# A minibinder against an Oscillospiraceae protein adenylyltransferase

The target is a protein adenylyltransferase from Oscillospiraceae.

Target sequence: MFSKYDVYTTVQSMYCYPDTDVLINKLNIHDKAELKQAEEEFTAVKQMALLQEPIKGRFTKTHLFRIHRFLFEDVYPFAGHIRKEQIRKGDTMFYPPDLIDRELERVFKTIHSKKLLAEQDKEKQIQNLSQTMAELNIIHPFRDGKVTLRYQQNVA

Starting binder: MFLSFSPEEQLKILRLIARRQKEMGFDSPVEVDEVDKNGKPLRSVVSADDESNDEEIKEFLSKLL

This is the structural model for those sequences.
């Protein structure tokens, strides 16, 4: 689960309209509250579609990118692309952009090398899922962070 | 996989996520942003240590499926 509480530097973000904290978007919305509402409406429709027809794939970085693109492509031009800007939440810095790719590869390689998807014990499934989701949340690969829980729902 | 767990198990997962994040230096509650059967957004928050709202959160989770 990604948070919507990202705190940016005082420098103008490359992802926002000039002199604002409003994300550049395909809907041409410049009001933060209006954009938030539109994003929720668009992603809810896409999430319902994913529940009915999951995006098939192996548990990989590429599969995660495809899910994010599907959820956000009608709202954001950055959908499905790793962020190029450092972000933080409060005092906690997420991973530097140039390390995101390496850390995503590590997380997904661990899933496969330790055969976590073949685990049958429910308690071990819970521990494995929780660890993986926490690691993905801390990496925080996208400018909008709603993907981790939805990724797990989609691939299960 | 998450949706295949019971509400009790889902809450356990969410709390473990929050605890693992806290252990790794990210002390923030886990937000649950989901949709109901009608596509309406639903939101709840699970913290690492505060269990006072567990029954409300489990009731919320029961509505996701």
């Amino acid at each position: 689960m990604f948070s919507k509480y990202d705190v940016y530097t005082t420098v103008q973000s490359m992802y926002c309209y000039p002199d604002t904290d409003v994300l550049i978007n395909k809907l041409n919305i410049h009001d933060k509250a209006e954009l938030k509402q539109a994003e929720e409406e668009f992603t809810a429709v896409k999430q319902m579609a994913l529940l009915q027809e999951p995006i098939k794939g192996r548990f990989t970085k590429t599969h995660l990118f495809r899910i994010h693109r599907f959820l956000f492509e009608d709202v954001y031009p950055f959908a499905g692309h790793i962020r190029k800007e450092q972000i933080r939440k409060g005092d906690t810095m997420f991973y530097p952009p140039d390390l995101i790719d390496r850390e995503l590869e590590r997380v997904f390689k661990t899933i496969h090398s330790k055969k976590l998807l073949a685990e049958q014990d429910k308690e071990k499934q819970i521990q494995n899922l929780s660890q993986t989701m926490a690691e993905l949340n801390i990496i925080h690969p996208f400018r909008d962070g709603k993907v981790t829980l939805r990724y797990q729902q989609n691939v299960a | 996989m998450f949706l295949s767990f019971s509400p009790e198990e889902q809450l356990k997962i969410l709390r473990l996520i929050a605890r693992r994040q806290k252990e790794m230096g990210f002390d923030s509650p886990v937000e649950v942003d989901e949709v109901d059967k009608n596509g309406k957004p639903l939101r709840s928050v699970v913290s690492a240590d505060d269990e006072s709202n567990d029954e409300e959160i489990k009731e919320f989770l029961s509505k996701l499926l």

All structures and changes in binding described here were predicted by computer rather than measured at the bench.

## The first helix and its flanking loops

Trial 1 changed the binder's isoleucine 13 to leucine, phenylalanine 26 to tyrosine, aspartate 27 to glutamate and lysine 37 to glutamate, and was predicted to bind worse than the starting design. Leu13 reached target Met133, but the backbone hydrogen bond to target Ser130 disappeared. Tyr26 lost the phenylalanine's packing against target Lys89 and Phe94, and neither glutamate held a contact.

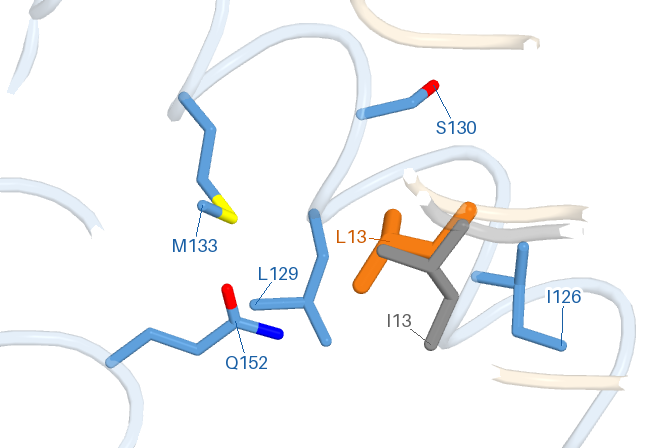
Isoleucine 13 to leucine near target Ile126, Leu129, Ser130 and Met133, with the old side chain gray, the new one orange and target residues blue. Throughout, dashed lines are the polar contacts of just the one model drawn; some don't hold up in repeat predictions, and the text doesn't count them.

Trial 2 combined phenylalanine 2 to leucine, leucine 3 to alanine, leucine 16 to methionine and valine 32 to isoleucine. It came out behind in the prediction. Leu2 still met target Leu149 and Met16 spread onto target Ile126 and Gln127, but the shorter Ala3 no longer reached target Gln153. Binder Arg20 also lost its hydrogen bond to target Gln127.

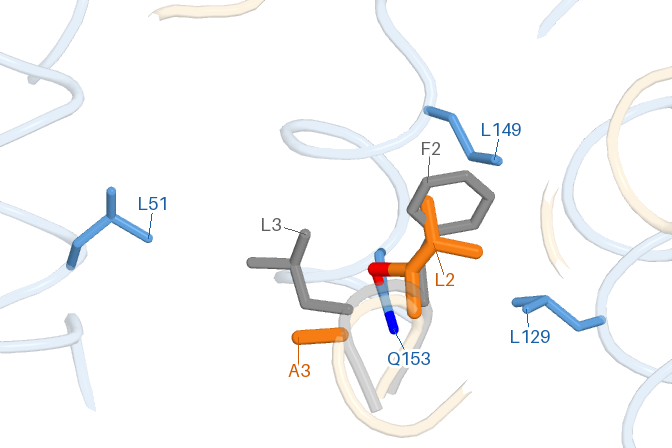
Phenylalanine 2 to leucine and leucine 3 to alanine, with target Leu149 and Gln153.

## The strands and nearby positions

Valine 32 to glycine and lysine 37 to proline, in trial 3, were predicted to destabilize the complex severely, leaving no reliable binding position. The original residues had only grazed the target, so lost contacts explained little. Glycine loosens a strand and proline constrains a loop, so the binder's own shape may have suffered.

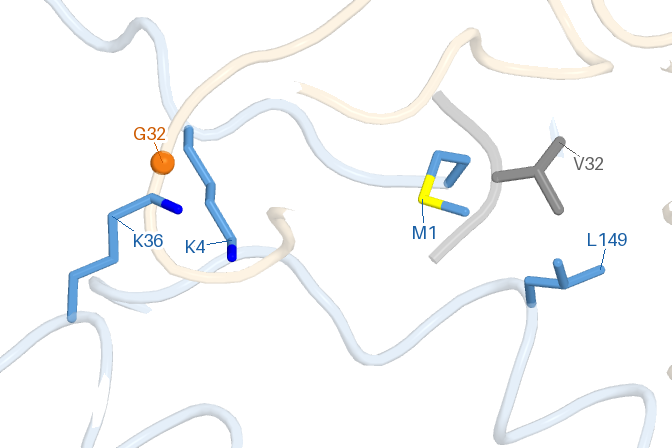
Valine 32 to glycine, laid onto the earlier design's pose, with target Met1 and Leu149.

Trial 4 paired leucine 16 to alanine with lysine 37 to valine and was predicted to bind worse. Leu16 had rested on target Ser130, which alanine hardly reached, and Val37 lost a faint contact with target Met48. Thinner packing along the binder's helix may have contributed.

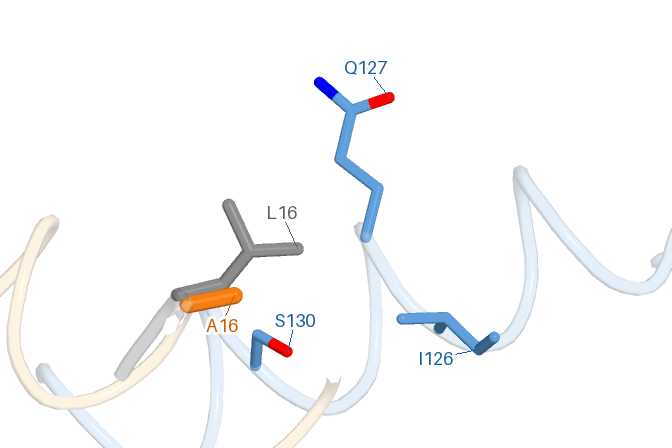
Leucine 16 to alanine, with target Ile126, Gln127 and Ser130.

With serine 28 to glutamate and valine 32 to leucine, trial 5 came out about level in the prediction and was not kept. Glu28 gave up the serine's hydrogen bond to target Lys89 and formed no salt bridge, despite the opposite charges. Leu32 stayed as peripheral as valine had been.

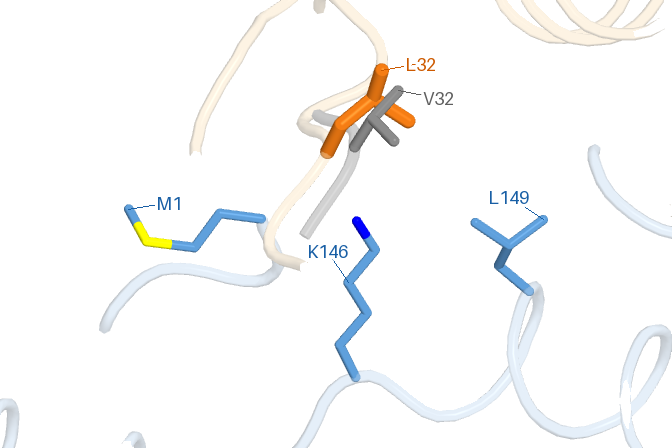
Valine 32 to leucine, with target Met1, Lys146 and Leu149.

Trial 6 changed leucine 3 to alanine, valine 30 to isoleucine, glutamate 31 to isoleucine and arginine 43 to asparagine, and fell far behind in the prediction. Ala3 again missed target Gln153, both isoleucines lost the packing on target Met1, and neutral Asn43 could not replace the arginine's salt bridge to target Glu40. The losses were too widespread to blame on one replacement.

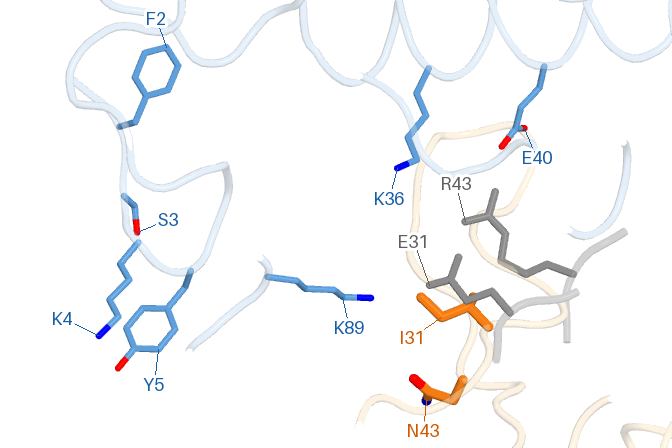
Glutamate 31 to isoleucine and arginine 43 to asparagine, with target Lys4, Glu40 and Lys89.

## Along the first helix and first strand

In trial 7, leucine 3 to glutamate and lysine 12 to methionine were predicted to bind much worse, and the binder could not be placed with confidence. Leu3 had packed on target Gln153, while Lys12 had lain against target Ile126 and formed a salt bridge with target Glu123. Methionine resembles lysine's hydrocarbon stem but lacks its charge.

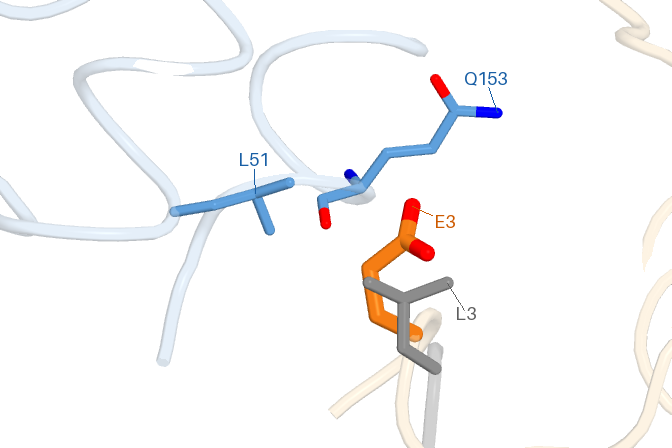
Leucine 3 to glutamate, with target Leu51 and Gln153.

Trial 8 repeated lysine 12 to methionine, now with glutamate 31 to arginine, and was predicted to destabilize the complex greatly. Again no dependable pose emerged. The shared replacement suggested that the salt bridge to target Glu123 mattered, although it was never tested alone, and Arg31 also reversed the charge of a residue that had packed on target Met1.

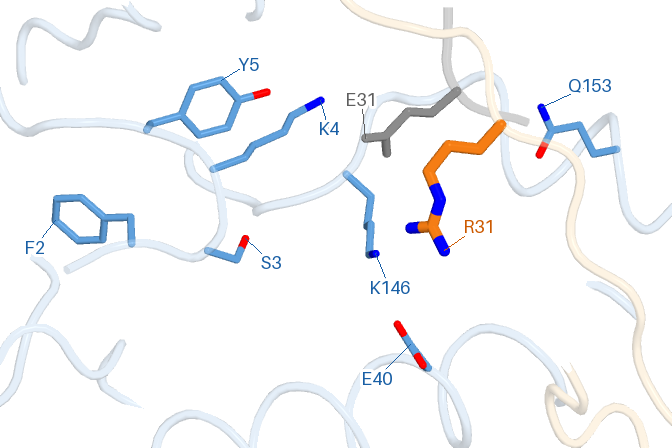
Glutamate 31 to arginine, with target Lys4, Glu40 and Lys146.

Trial 9 introduced isoleucine 17 to alanine and glutamate 34 to methionine. It was predicted to bind better and became the current lead. Ala17 kept contact with target Ser130 and Met133 while releasing Ala134, and binder Leu14 now reached target Met133, perhaps because the smaller neighbor let the helix settle differently. Met34 retained packing on target Leu149 and replaced a hydrogen bond to target Gln153 with packing. An uncharged side chain plausibly suited that leucine, but either replacement could have supplied the gain.

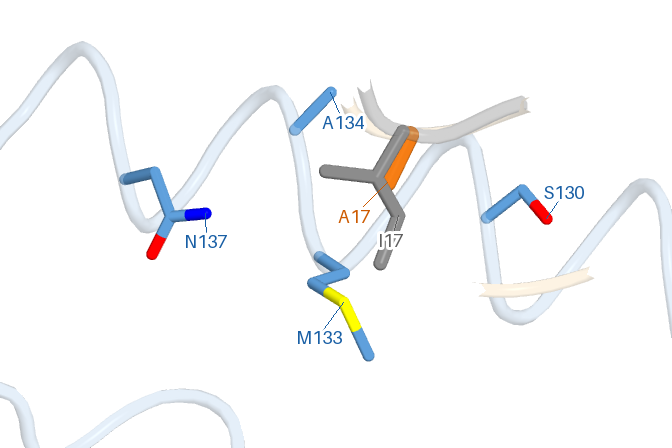
Isoleucine 17 to alanine, with target Ser130, Met133, Ala134 and Asn137.

## The hairpin, helix face and chain ends

Aspartate 36 to valine, lysine 37 to valine, asparagine 38 to isoleucine and arginine 43 to tyrosine put trial 10 behind the current lead in the prediction. Val37 packed on target Met48, but the other new residues found no stable partner. Tyr43 lost what had become only a faint contact with target Glu40, and binder Met34 left target Gln153.

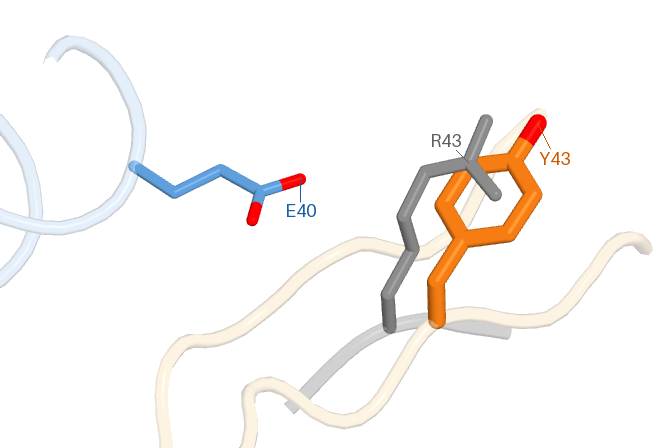
Arginine 43 to tyrosine, with target Glu40.

Trial 11, methionine 1 to tyrosine with methionine 24 to asparagine, was predicted to bind far worse. Tyr1 extended its packing from target Ala156 to Gln125 and Leu129, while the shorter Asn24 kept target Ile138 but lost Ala134. These modest changes did not explain so large a drop.

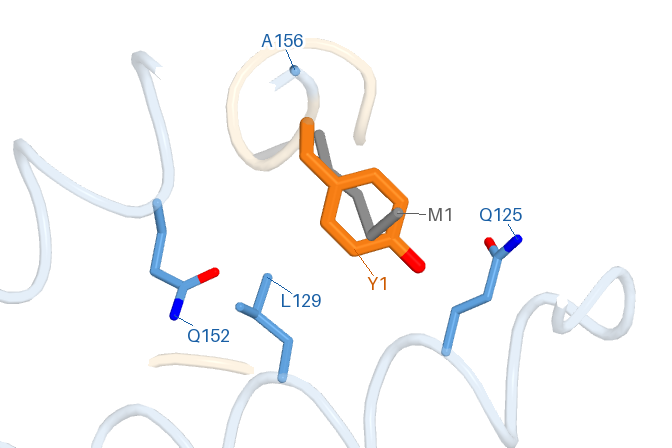
Methionine 1 to tyrosine, with target Gln125, Leu129 and Ala156.

Trial 12 changed alanine 17 to leucine and glycine 39 to lysine, and was predicted to destabilize the complex. Leu17 traded target Ser130 for Ala134, and binder Leu14 lost target Met133, consistent with a bulky residue holding the helix away. Lys39 made no lasting contact, and removing glycine may also have strained the binder's hairpin.

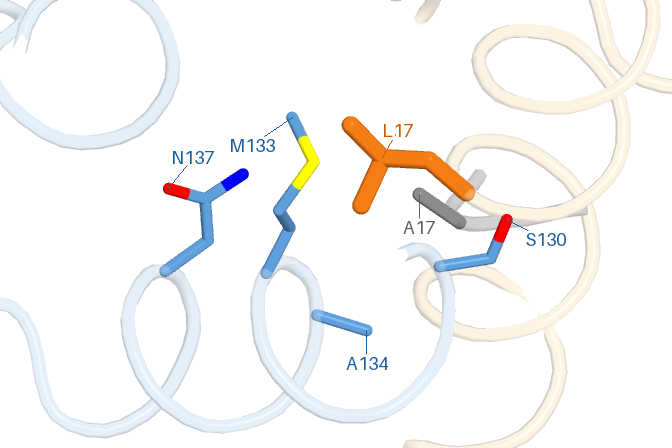
Alanine 17 to leucine, with target Ser130, Met133 and Ala134.

Trial 13 carried alanine 17 to glutamate, phenylalanine 26 to aspartate, valine 32 to alanine and leucine 65 to phenylalanine. The prediction put it far behind. Glu17 and Asp26 formed hydrogen bonds to target Asn137 and Thr92, respectively, but placed charges against largely nonpolar surfaces. Asp26 lost target Lys89 and Phe94, Ala32 barely reached target Leu149, and Phe65 lost target Met48 and Leu51. Binder Leu14 again left target Met133.

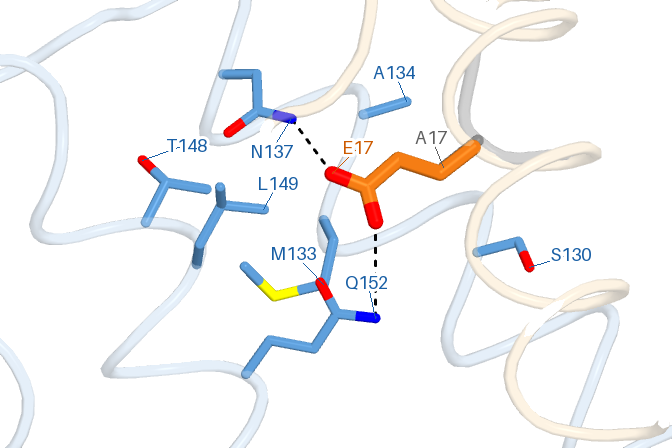
Alanine 17 to glutamate, with target Met133, Ala134 and Asn137.

Phenylalanine 2 to leucine, phenylalanine 5 to leucine, isoleucine 13 to valine and leucine 65 to phenylalanine were predicted to bind worse in trial 14. Val13 and Phe65 preserved their predecessors' contacts. However, Leu2 lost target Leu129, Leu5 lost target Gln125 and Ile126, and binder Glu9 lost its salt bridge to target Lys122. The aromatic rings apparently covered surface that leucines could not.

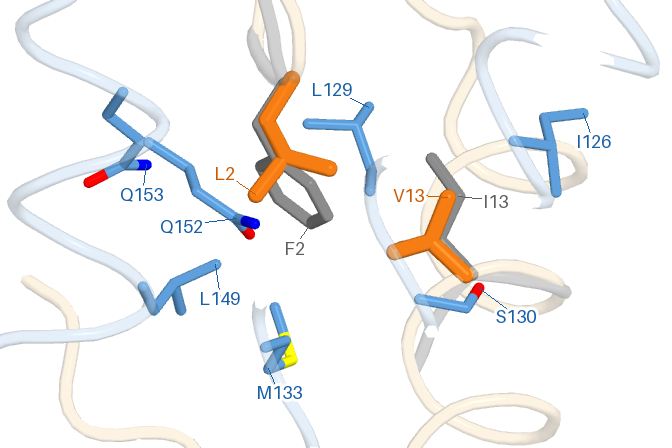
Isoleucine 13 to valine and phenylalanine 2 to leucine, with target Ile126, Leu129 and Leu149.

Trial 15 changed methionine 1 to leucine and phenylalanine 2 to aspartate, and was predicted to destabilize the complex sharply. The binder's N-terminus shifted, with Leu1 meeting target Phe59 and Leu117 instead of Ala156. Asp2, whose charge was ill suited to target Leu129 and Leu149, touched neither, and binder Glu9 again lost its salt bridge.

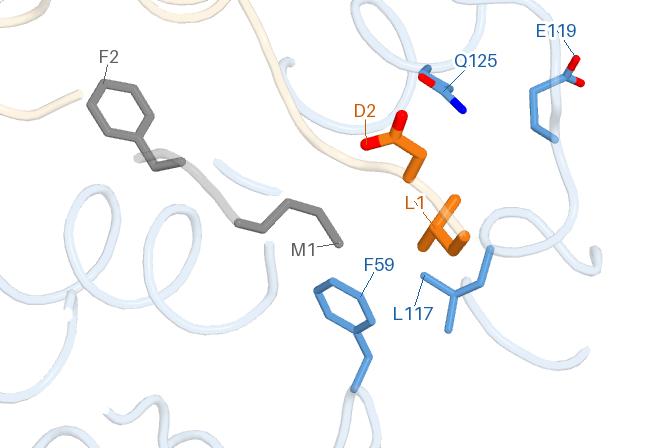
Methionine 1 to leucine and phenylalanine 2 to aspartate, with the old binder laid onto the new pose near target Phe59 and Leu117.

## The loop after the first helix and the strands beyond

Trial 16 combined glutamate 23 to alanine, methionine 24 to arginine, serine 28 to leucine and phenylalanine 60 to glutamine. It came out ahead in the prediction and became the current lead. Arg24 lost target Ala134 but kept packing on Ile138 and added a salt bridge to Glu135, making use of both its long stem and its charged tip. Leu28 gave up the hydrogen bond to target Lys89 and packed across Lys89, Thr92 and Phe94. Ala23 and Gln60 stayed off the interface, so positions 24 and 28 were the likelier contributors, though neither was isolated.

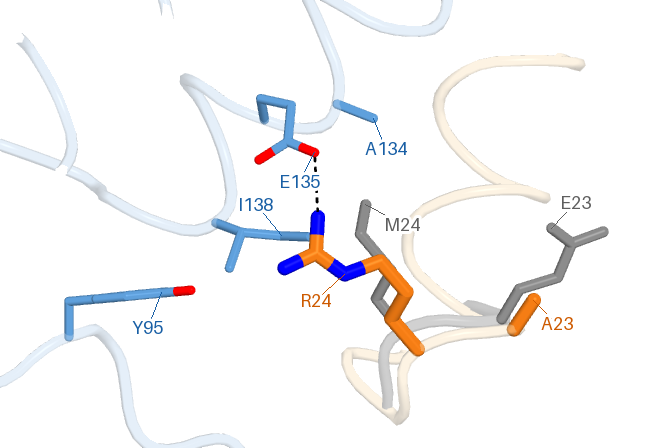
Methionine 24 to arginine and glutamate 23 to alanine, with target Tyr95, Glu135 and Ile138.

Leucine 42 to isoleucine and valine 45 to lysine, both in the second strand, were predicted to stabilize the complex in trial 17, which took over as the current lead. Neither position touched the target steadily before or after. Binder Met34 regained packing on target Leu149, absent in trial 16, but other contacts disappeared, so the interface offered no clear explanation.

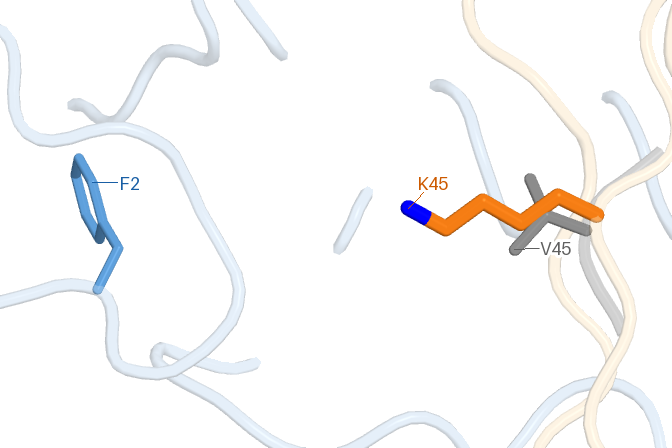
Valine 45 to lysine, with target Phe2.

Trial 18 changed leucine 28 to glutamine, aspartate 33 to proline, lysine 40 to glutamate and glutamine 60 to phenylalanine, and was predicted to bind worse. Gln28 made hydrogen bonds to target Thr92 and the backbone of Lys89 but lost Phe94. Binder Glu40 sat near the like charge of target Glu41. Pro33 packed on target Arg150, yet binder Met34 and Val35 lost packing, suggesting a disturbed strand.

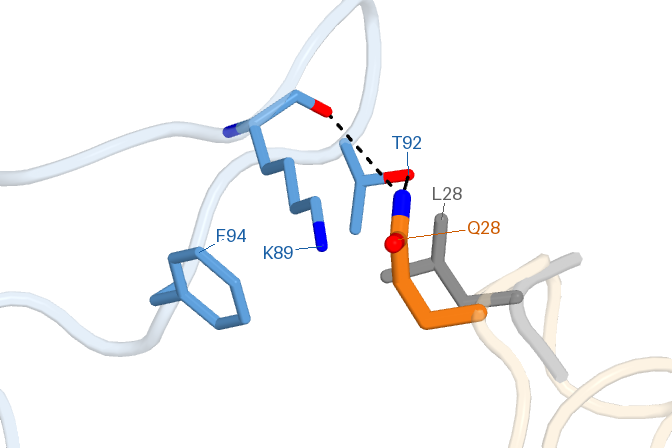
Leucine 28 to glutamine, with target Lys89, Thr92 and Phe94.

In trial 19, phenylalanine 26 to tyrosine and valine 35 to isoleucine left predicted binding essentially unchanged and were not kept. Tyr26 preserved packing on target Thr92, Phe94 and Ile138, and added a hydrogen bond to the backbone of Met93. Ile35 reached target Met48 and Leu51 but lost Ala44 and a backbone hydrogen bond to Gln47.

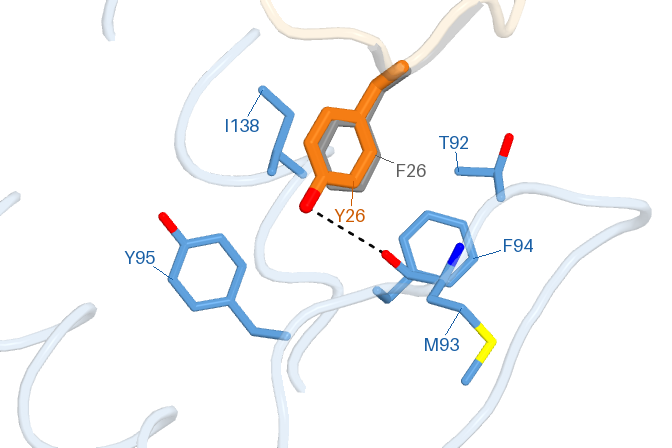
Phenylalanine 26 to tyrosine, with target Thr92, Met93, Phe94 and Ile138.

## The whole interface

The best design came from trial 17 and carried the replacements of trials 9, 16 and 17. It was predicted to bind far better than the starting design, with a confidently modelled interface.

Final binder: MFLSFSPEEQLKILRLAARRQKARGFDLPVEVDMVDKNGKPIRSKVSADDESNDEEIKEQLSKLL

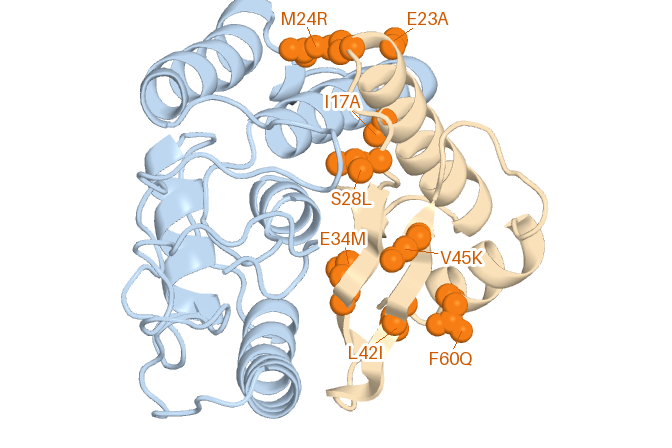
The final complex, with the target pale blue, the binder pale orange and side chains that differ from the start as orange spheres.

The predictions favored a binder helix laid along the target from Lys122 to Ile138. Binder Phe5 and Ile13 covered target Ile126 and Leu129, while Leu14 and a small residue at position 17 met target Met133. Complementary charges flanked this core, with binder Glu9, Lys12 and Arg24 pairing with target Lys122, Glu123 and Glu135, respectively. Binder Arg20 hydrogen-bonded to target Gln127, Ser130 and Gln131, and binder Gln21 to target Asn137.

Beyond the helix, the target's Thr92 and Phe94 patch suited an aromatic residue at binder position 26 and leucine at 28. On the strands, nonpolar Met34 and Val35 met target Leu149 and Ala44, while binder Glu31 and Arg43 formed salt bridges with target Lys89 and Glu40. Because replacements always came in groups, these preferences remained inferences. The predictions argued against adding bulk at binder position 17, neutralizing Lys12, putting acidic residues at 2, 3 or 26, and introducing glycine or proline in or just after the first strand.